# Fitting an antibody to a helix-and-loop surface on a PIN-family toxin

A surface that mixes hydrocarbon with polar groups poses a double problem: a binder must cover the greasy parts while repaying every polar group it strips of water. Such a site was presented by this target, a putative PIN-family toxin component of a toxin-antitoxin system.

Target sequence: MRIFLDTNVLASALGTRGLCEDVLRETLASHELIISKALLRELERVLVKKFKVPTAIVDNAIAFLKQASTEANHKSSMKIPIHDKDDIIILSDAIEGNTGLFVTGDKELLELKKIDKMKVLSPREYWNYLKKR

Starting antibody Fv: VH: EVQLVESGGGLVQPGGSLRLSCAASGFTFDDSLMHWVRQAPGKGLEWVAGIYTASDNTYYADSVKGRFTISADTSKNTAYLQMNSLRAEDTAVYYCARDLNTSVPGFGYWGQGTLVTVSS VL: DIQMTQSPSSLSASVGDRVTITCRASQFVTNNALAWYQQKPGKAPKLLIYGASTLQSGVPSRFSGSGSGTDFTLTISSLQPEDFATYYCQQFLFYAWTFGQGTKVEIK

Co-folded model of the target and the binder:
């Protein structure tokens, strides 16, 4: 399955212990993680500014994700009925990558439930999928 | 110029507690990635814990998680390692170390070490 | 967690010999996350190389580091009497710092 984890899910997985860390580890073990340049740029900013992670650790994390993941970048923006332009960019990248599951904690994105073939799941919903309840 | 001086080592019984200190000078302590590294007698180096003093982010080796707590007091330029529930395998020389800087990993500065012996 | 395996565990060499020590990671390691240390008996470790190949200030040019990915090498081009020590590689990934088990270099 091709999985796209949004910026905040990745930042939590790399910056804290908990569900998001487990989600990332299992995704890398059993599935294909999809990333984009826009995602990684935003992730770097969040880790530095919000999580106050040292630059060496941020650079190492970005380099690792590039190595462990498949990169996809959209060529044209999708028409998606949401307010945030940055979210439209990230969702367009995920669609370009033929993503099956898009994982986010953002309530506006979760209300979409599905964009084309791509399902939108919370981290908890995705964890339940990974455990095959 | 840069100096790291460990203290607080000694003999302690299994199940006991000990607090190590690392007094730092000659660099900007409040934006530093500080570490504890231990070496059991005749064995290799084992990273134990780290702290980024600017944010109080802490990191632990699995072998000490839940038993040891790293902390820092920027007003005293000192890092600490609180060691609880000590076991015989925690016997080691404990070094304080610092990365060259927060952008370039590599423990460029080391203290002389302080010996912790856990024995009945 | 990532495992770092050094080879050989020990070696004997003569002054003037070329010495090569290898470090293998259980998974990919970025070059900016790889360092080498020297430790003499009874002393704290000393940083030799960071970023896989950059010499620390004050380290003699006979030391060099190379490699990428999972395989890294420390080379001493002409062994000197003061190079009798134990050498460690080190990496970090996702807030975990890991040393190799060490390579002891003895004078023959």
């Amino acid at each position: 399955m091709r999985i796209f984890l949004d910026t905040n899910v990745l930042a939590s997985a790399l910056g804290t212990r908990g569900l998001c860390e487990d989600v990332l580890r299992e995704t890398l073990a059993s599935h294909e993680l999809i990333i984009s340049k826009a995602l990684l740029r935003e992730l770097e900013r969040v880790l530095v500014k919000k999580f106050k992670v040292p630059t060496a650790i941020v650079d190492n994390a970005i380099a690792f994700l590039k190595q462990a993941s498949t990169e996809a970048n959209h060529k044209s923006s999708m028409k998606i009925p949401i307010h945030d332009k940055d979210d439209i960019i990230i969702l367009s990248d995920a669609i370009e990558g033929n993503t099956g599951l898009f994982v986010t904690g953002d309530k506006e994105l979760l209300e979409l439930k599905k964009i084309d073939k791509m399902k939108v799941l919370s981290p908890r919903e995705y964890w339940n999928y990974l455990k095959k309840r | 110029e840069v100096q790291l001086v460990e203290s607080g080592g000694g003999l302690v019984q299994p199940g006991g507690s000990l607090r190590l200190s690392c007094a730092a000078s000659g660099f900007t302590f409040d934006d530093s990635l500080m570490h504890w590294v231990r070496q059991a007698p005749g064995k290799g180096l084992e990273w134990v814990a780290g702290i980024y003093t600017a944010s109080d982010n802490t990191y632990y080796a699995d072998s000490v998680k839940g038993r040891f707590t790293i902390s820092a007091d920027t007003s005293k330029n000192t890092a600490y390692l609180q060691m609880n529930s000590l076991r015989a395998e925690d016997t080691a020389v404990y070094y304080c170390a610092r990365d060259l800087n927060t952008s370039v990993p590599g423990f460029g500065y080391w203290g002389q070490g302080t010996l912790v012996t856990v024995s009945s | 967690d990532i495992q770092m395996t050094q080879s050989p565990s020990s070696l004997s060499a003569s002054v003037g010999d070329r010495v090569t020590i290898t470090c293998r990671a259980s998974q990919f390691v970025t070059n900016n996350a790889l360092a080498w240390y020297q430790q003499k008996p009874g002393k704290a470790p000393k940083l030799l190389i960071y970023g896989a190949s950059t010499l620390q200030s004050g380290v003699p040019s006979r030391f060099s580091g190379s490699g990428s990915g999972t395989d890294f090498t420390l080379t001493i081009s002409s062994l000197q009497p003061e190079d009798f020590a134990t050498y460690y590689c080190q990496q970090f990934l996702f807030y975990a710092w890991t040393f190799g088990q060490g390579t002891k270099v003895e004078i023959k």

Binder residues carry the prefix H: (heavy chain) or L: (light chain), target residues carry none, and numbering runs sequentially along each chain. All structures and outcomes were computed, and none was confirmed by experiment.

At the start, heavy-chain loops lay against the target from F51 to I57, while light-chain loops reached L14 and the helix bearing N60 and F64. Each round altered the best design so far, called the template, and was compared with it.

## Round 1

Predicted affinity following H:Y52->I + H:S103->L fell sharply. H:Y52 in CDR-H2 had rested on K52 and P54, while H:S103 in CDR-H3 only grazed T55 and A56. The variant could not be placed reliably on the target. Losing a flat ring or crowding the serine's position might have been responsible, but the pairing left this unresolved.

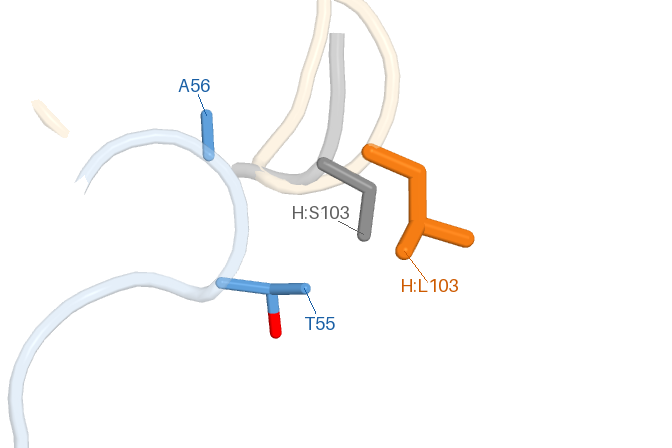
H:S103->L overlaid on the template's pose near T55 and A56, with the old side chain gray, the new one orange and target residues blue. These views use one predicted model apiece and draw its polar contacts as dashes; the text goes by what most predictions agree on, which may be fewer bonds.

## Round 2

With L:F94->R, the binder was predicted to hold the target far more loosely. This CDR-L3 phenylalanine had lain against L14 and F64, and arginine yielded no trustworthy pose. Placing a charge between two hydrophobic side chains probably cost too much in lost hydration.

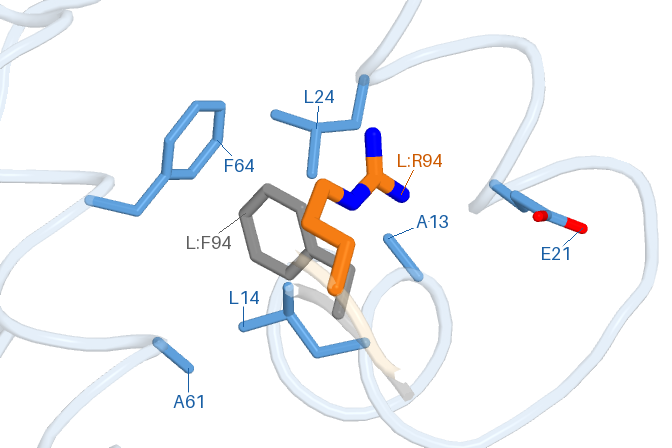
L:F94->R with neighbouring target residues, including L14, A61 and F64.

## Round 3

Introducing H:T102->P gave tighter predicted binding, and the variant became the template. Both residues formed a backbone-to-backbone hydrogen bond with A56, while L:Y95 lost its bond to the backbone of L14. The contacts did not explain the gain. Proline restricts backbone rotation, so it may have held CDR-H3 in a suitable shape.

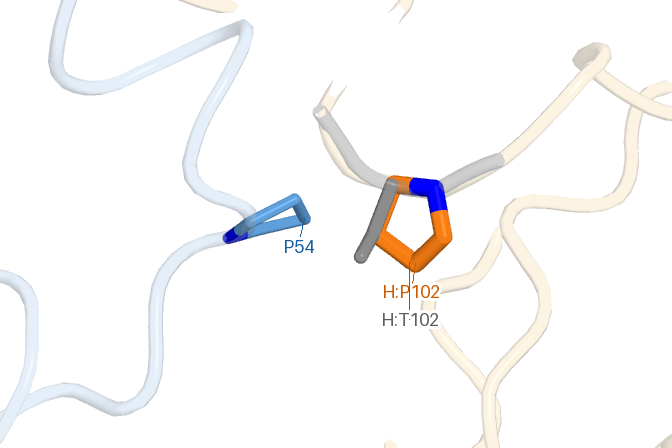
H:T102->P beside target P54.

## Round 4

Against the new template, H:P105->L raised predicted affinity and was carried forward. Proline at this CDR-H3 position had touched A56 alone, whereas leucine also reached N60, as did L:N32. The longer side chain plausibly covered the helix better. That apparently outweighed the loss of H:Y59's contact with I57, and of L:F92's contact with A56 and backbone hydrogen bond to N60.

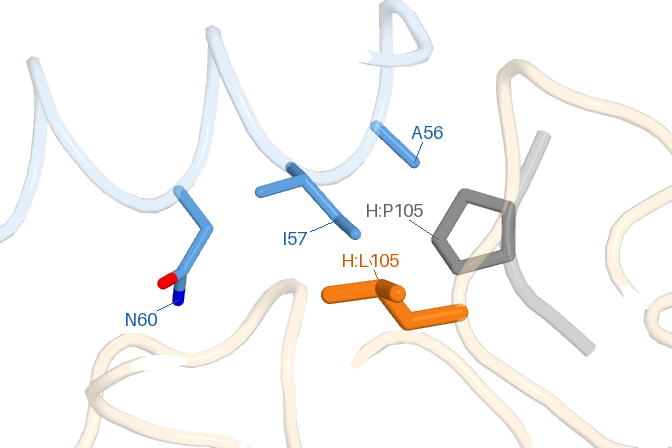
H:P105->L with target A56, I57 and N60.

## Round 5

Modelling H:S103->Y suggested poorer binding, so serine stayed. Tyrosine pressed against T55, where serine had only brushed T55 and A56. Added contact was therefore no guarantee of improvement, and the large ring may have been awkward to accommodate so near the helix.

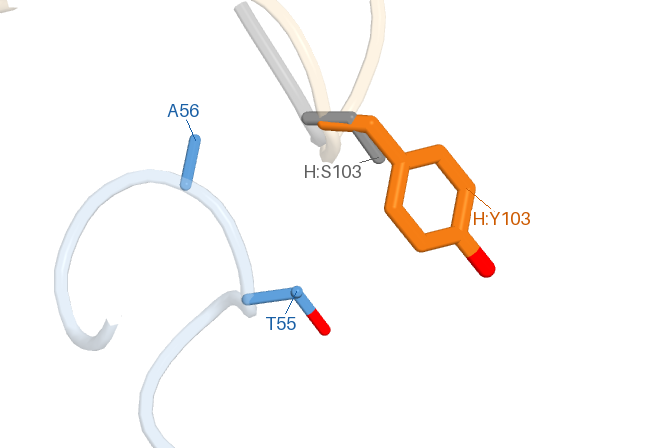
H:S103->Y beside target T55 and A56.

## Round 6

Predicted affinity after L:T30->E dropped steeply, and the change was discarded. In CDR-L1, threonine had hydrogen-bonded to N60 and touched A63 and F64. Glutamate kept only A63, and L:N32 also lost N60. A short hydroxyl-bearing side chain seemed to suit this spot better than a long, charged one that cannot donate a hydrogen bond.

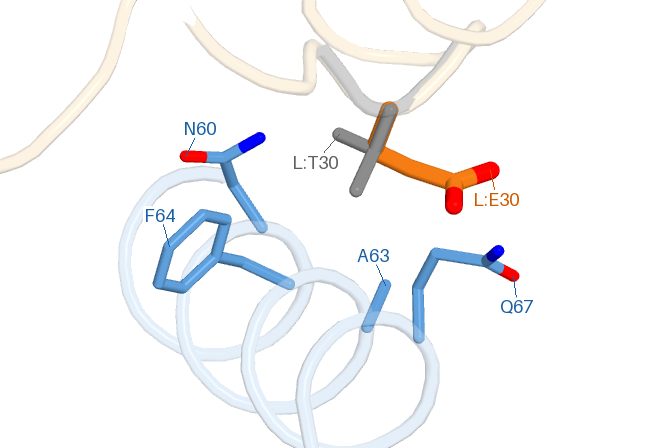
L:T30->E with target N60, A63, F64 and Q67.

## Round 7

With L:F92->V, the binder was expected to grip more loosely, so phenylalanine remained. Its ring, in CDR-L3, had covered I57 and N60, whereas valine offered only a backbone hydrogen bond to N60. H:L33 gained contact with P54, but L:F28 lost F64 and L:N32 lost N60. Valine was probably too short to replace the ring's packing.

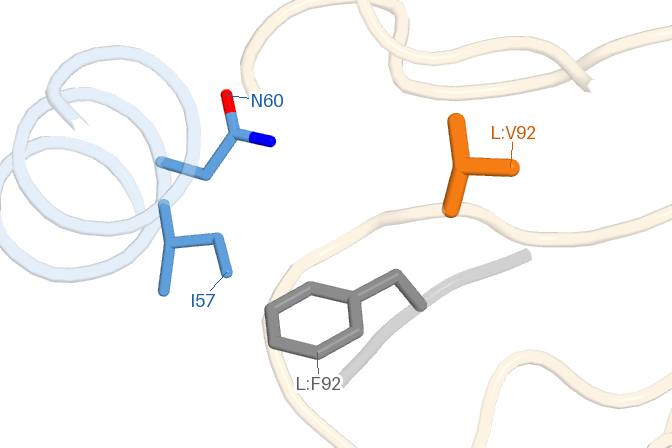
L:F92->V beside target I57 and N60.

## Round 8

Introducing H:L33->W + L:F94->I gave much looser predicted binding, and neither was kept. H:L33 in CDR-H1 had just skimmed P54 and I57, while L:F94 by now nestled among L14, L24, R25 and F64. No dependable pose emerged. Tryptophan's bulk or isoleucine's branching near the backbone could have spoiled the fit, but the two could not be separated.

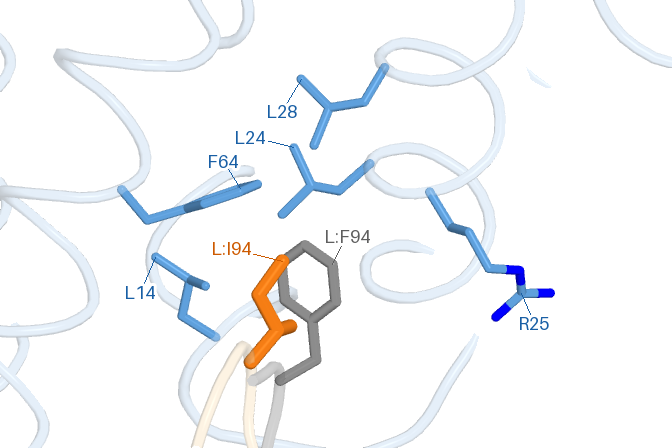
L:F94->I among target L14, L24, R25, L28 and F64.

## Round 9

Relative to the template, L:N32->T + L:F92->W lowered predicted affinity and was set aside. Threonine in CDR-L1 turned a packing contact with N60 into a hydrogen bond, and tryptophan added A56 to the I57 and N60 that phenylalanine had covered. H:L105 also reached I57, and L:Y95 reached V53. These richer contacts did not account for the decline.

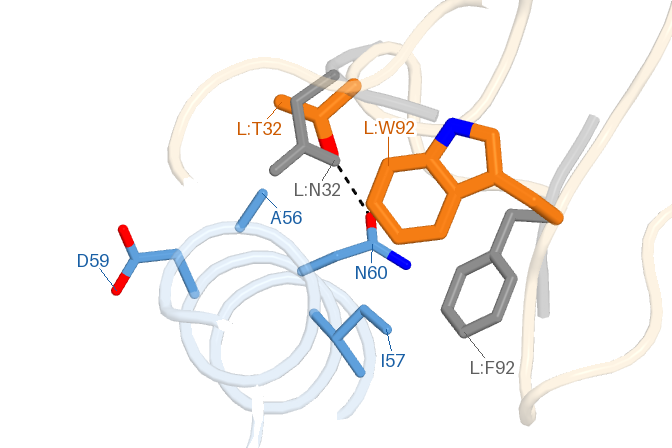
L:N32->T + L:F92->W with target A56, I57, D59 and N60.

## Round 10

Modelling H:L105->R + L:F92->Y suggested far poorer binding, and the template stood. Leucine had covered A56 and N60, and phenylalanine I57 and N60, but their replacements produced no credible pose. Both changes brought polar groups to the same closely packed stretch of helix, and either might have been costly to bury.

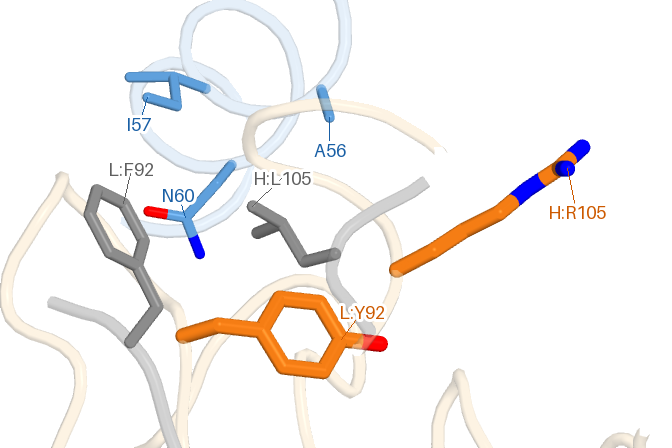
H:L105->R + L:F92->Y overlaid on the template's pose near A56, I57 and N60.

## Round 11

Predicted affinity following H:Y52->D was greatly reduced, so tyrosine was retained. Its ring had lain on P54, a favourable kind of pairing between aromatics and proline, and the aspartate variant could not be positioned with confidence. Nearby K52 evidently offered the acid no rescue. Together with round 1, this suggested that the ring mattered.

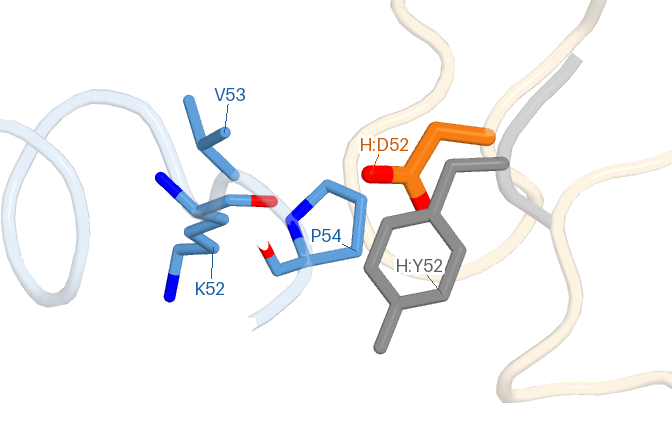
H:Y52->D overlaid on the template's pose near K52, V53 and P54.

## Round 12

With L:L93->D, the binder was predicted to attach more loosely, and leucine stayed. This CDR-L3 residue had leaned on F64, whereas aspartate merely brushed N60. L:F28 also lost F64 and L:N32 lost N60, although H:Y59 regained I57. Removing hydrophobic cover from F64 was the likely cost.

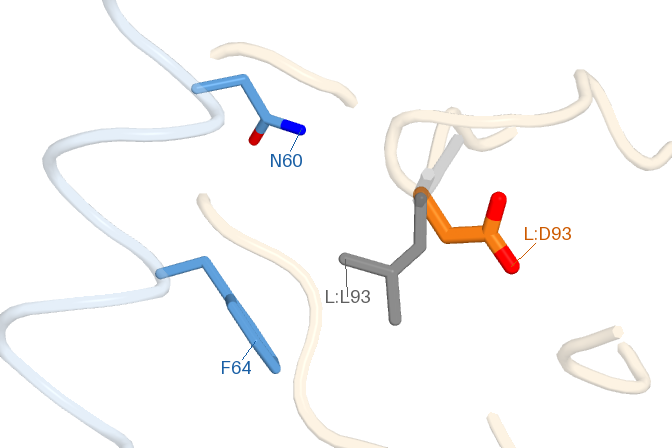
L:L93->D beside target N60 and F64.

## Round 13

Introducing H:P102->M gave much weaker predicted binding, so proline was kept. Methionine preserved the backbone bond with A56, added one to T55 and touched P54, while L:Y95 gained V53. Contacts again failed to explain the outcome. Proline's advantage over both threonine and methionine was consistent with a benefit from loop rigidity.

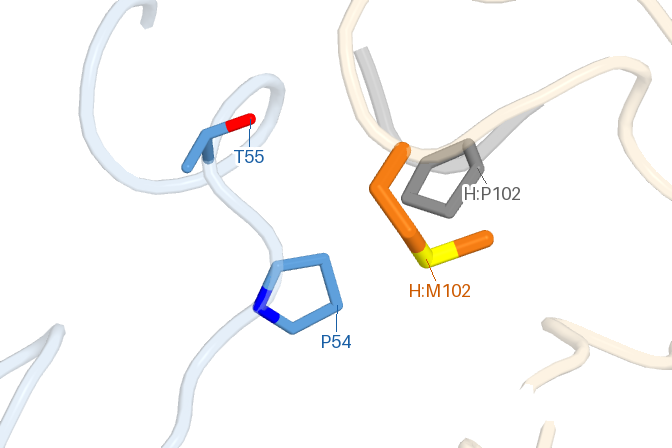
H:P102->M beside target P54 and T55.

## Round 14

Compared with the template, L:F92->Y + L:L93->N cut predicted affinity severely and was dropped. The original pair had covered I57, N60 and F64, and the more polar pair gave no reliable pose. Asparagine may have repeated aspartate's problem at F64. Tyrosine had also appeared in round 10, but was never tested alone.

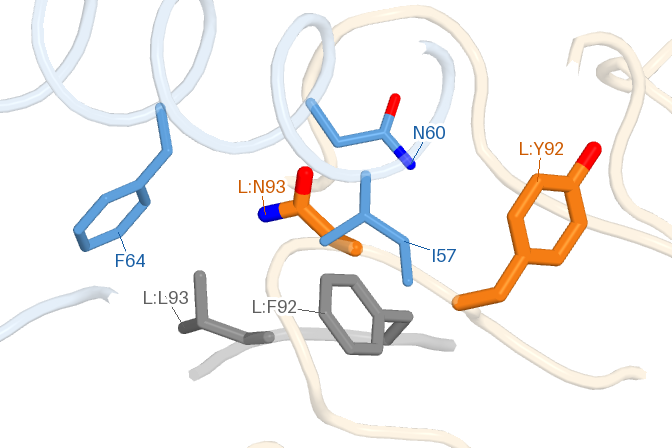
L:F92->Y + L:L93->N with target I57, N60 and F64.

## Round 15

Modelling L:F94->L + L:Y95->K suggested better binding, and the pair entered the template. Leucine kept L14 and F64, gave up L24 and R25, and gained A61 and a backbone hydrogen bond to N60. Next to it in CDR-L3, tyrosine had bonded to the backbone of L14 and G15. Lysine bonded instead to the backbone of A13 and T16, still lay along L14, and formed a salt bridge with E21.

Elsewhere, H:Y59 recovered I57 and L:F92 its backbone bond to N60, while L:F28 and L:T30 lost F64 and L:N32 lost N60. Lysine's charge had partners to repay its lost hydration, which plausibly helped, though neither change could be credited alone.

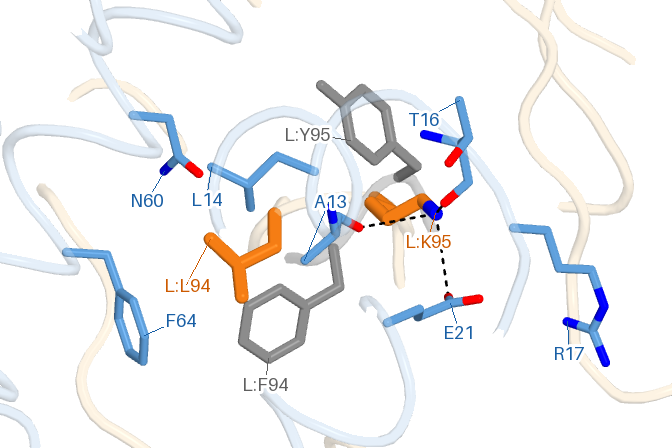
L:F94->L + L:Y95->K with target A13, L14, T16, R17, E21, N60 and F64.

## Round 16

Predicted affinity after H:L33->N fell markedly, and leucine was retained. It had only skimmed P54 and I57, and asparagine skimmed P54 alone. However, H:Y59 lost I57 and L:L94 lost A61. The leucine may have supported neighbouring loops, giving it more influence than its faint contacts implied.

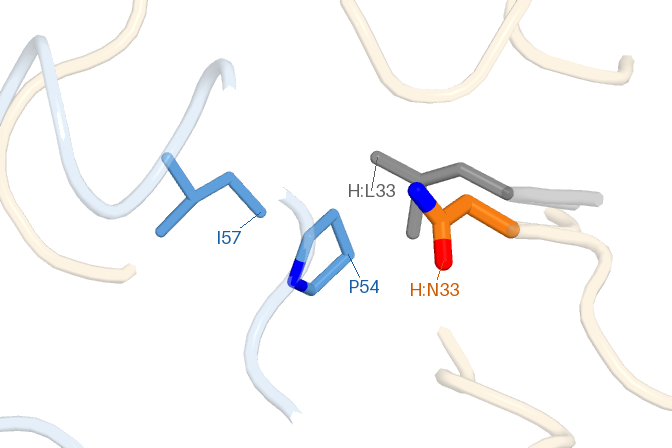
H:L33->N beside target P54 and I57.

## What the target favours

The best design came from round 15 and carried H:T102->P + H:P105->L + L:F94->L + L:Y95->K. It was predicted to bind far better than the starting antibody, with moderate confidence in the modelled interface.

Final sequence: VH: EVQLVESGGGLVQPGGSLRLSCAASGFTFDDSLMHWVRQAPGKGLEWVAGIYTASDNTYYADSVKGRFTISADTSKNTAYLQMNSLRAEDTAVYYCARDLNPSVLGFGYWGQGTLVTVSS VL: DIQMTQSPSSLSASVGDRVTITCRASQFVTNNALAWYQQKPGKAPKLLIYGASTLQSGVPSRFSGSGSGTDFTLTISSLQPEDFATYYCQQFLLKAWTFGQGTKVEIK

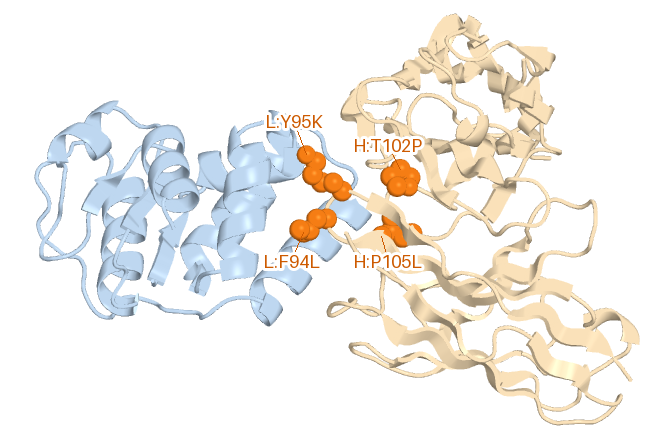
The final complex, with the target pale blue, the binder pale orange and side chains differing from the start as orange spheres.

The predictions favoured a nonpolar cover over the target's hydrophobic residues: H:Y52 on P54, H:L105 on A56, L:F92 on I57 and N60, L:L93 on F64, and L:L94 against L14, A61 and F64. H:Y59 and L:W97 also touched I57, although neither was varied. Behind this cover, the models preferred a rigid proline at H:102, a small serine at H:103 and leucine at H:33.

Polar groups were favoured where they had specific partners. L:T30 bonded to N60, H:S103 to T55, and L:K95 to E21 and the neighbouring backbone, while the untested H:S55 and H:N57 bonded to the backbone at F51 and K52.

The predictions argued against acids at H:52, L:30 and L:93, arginine at L:94, asparagine at H:33, a bulky ring at H:103, a flexible methionine at H:102 and a shortened side chain at L:92. Above all, they favoured nonpolar side chains of fitting shape, with charge placed where the target could answer it.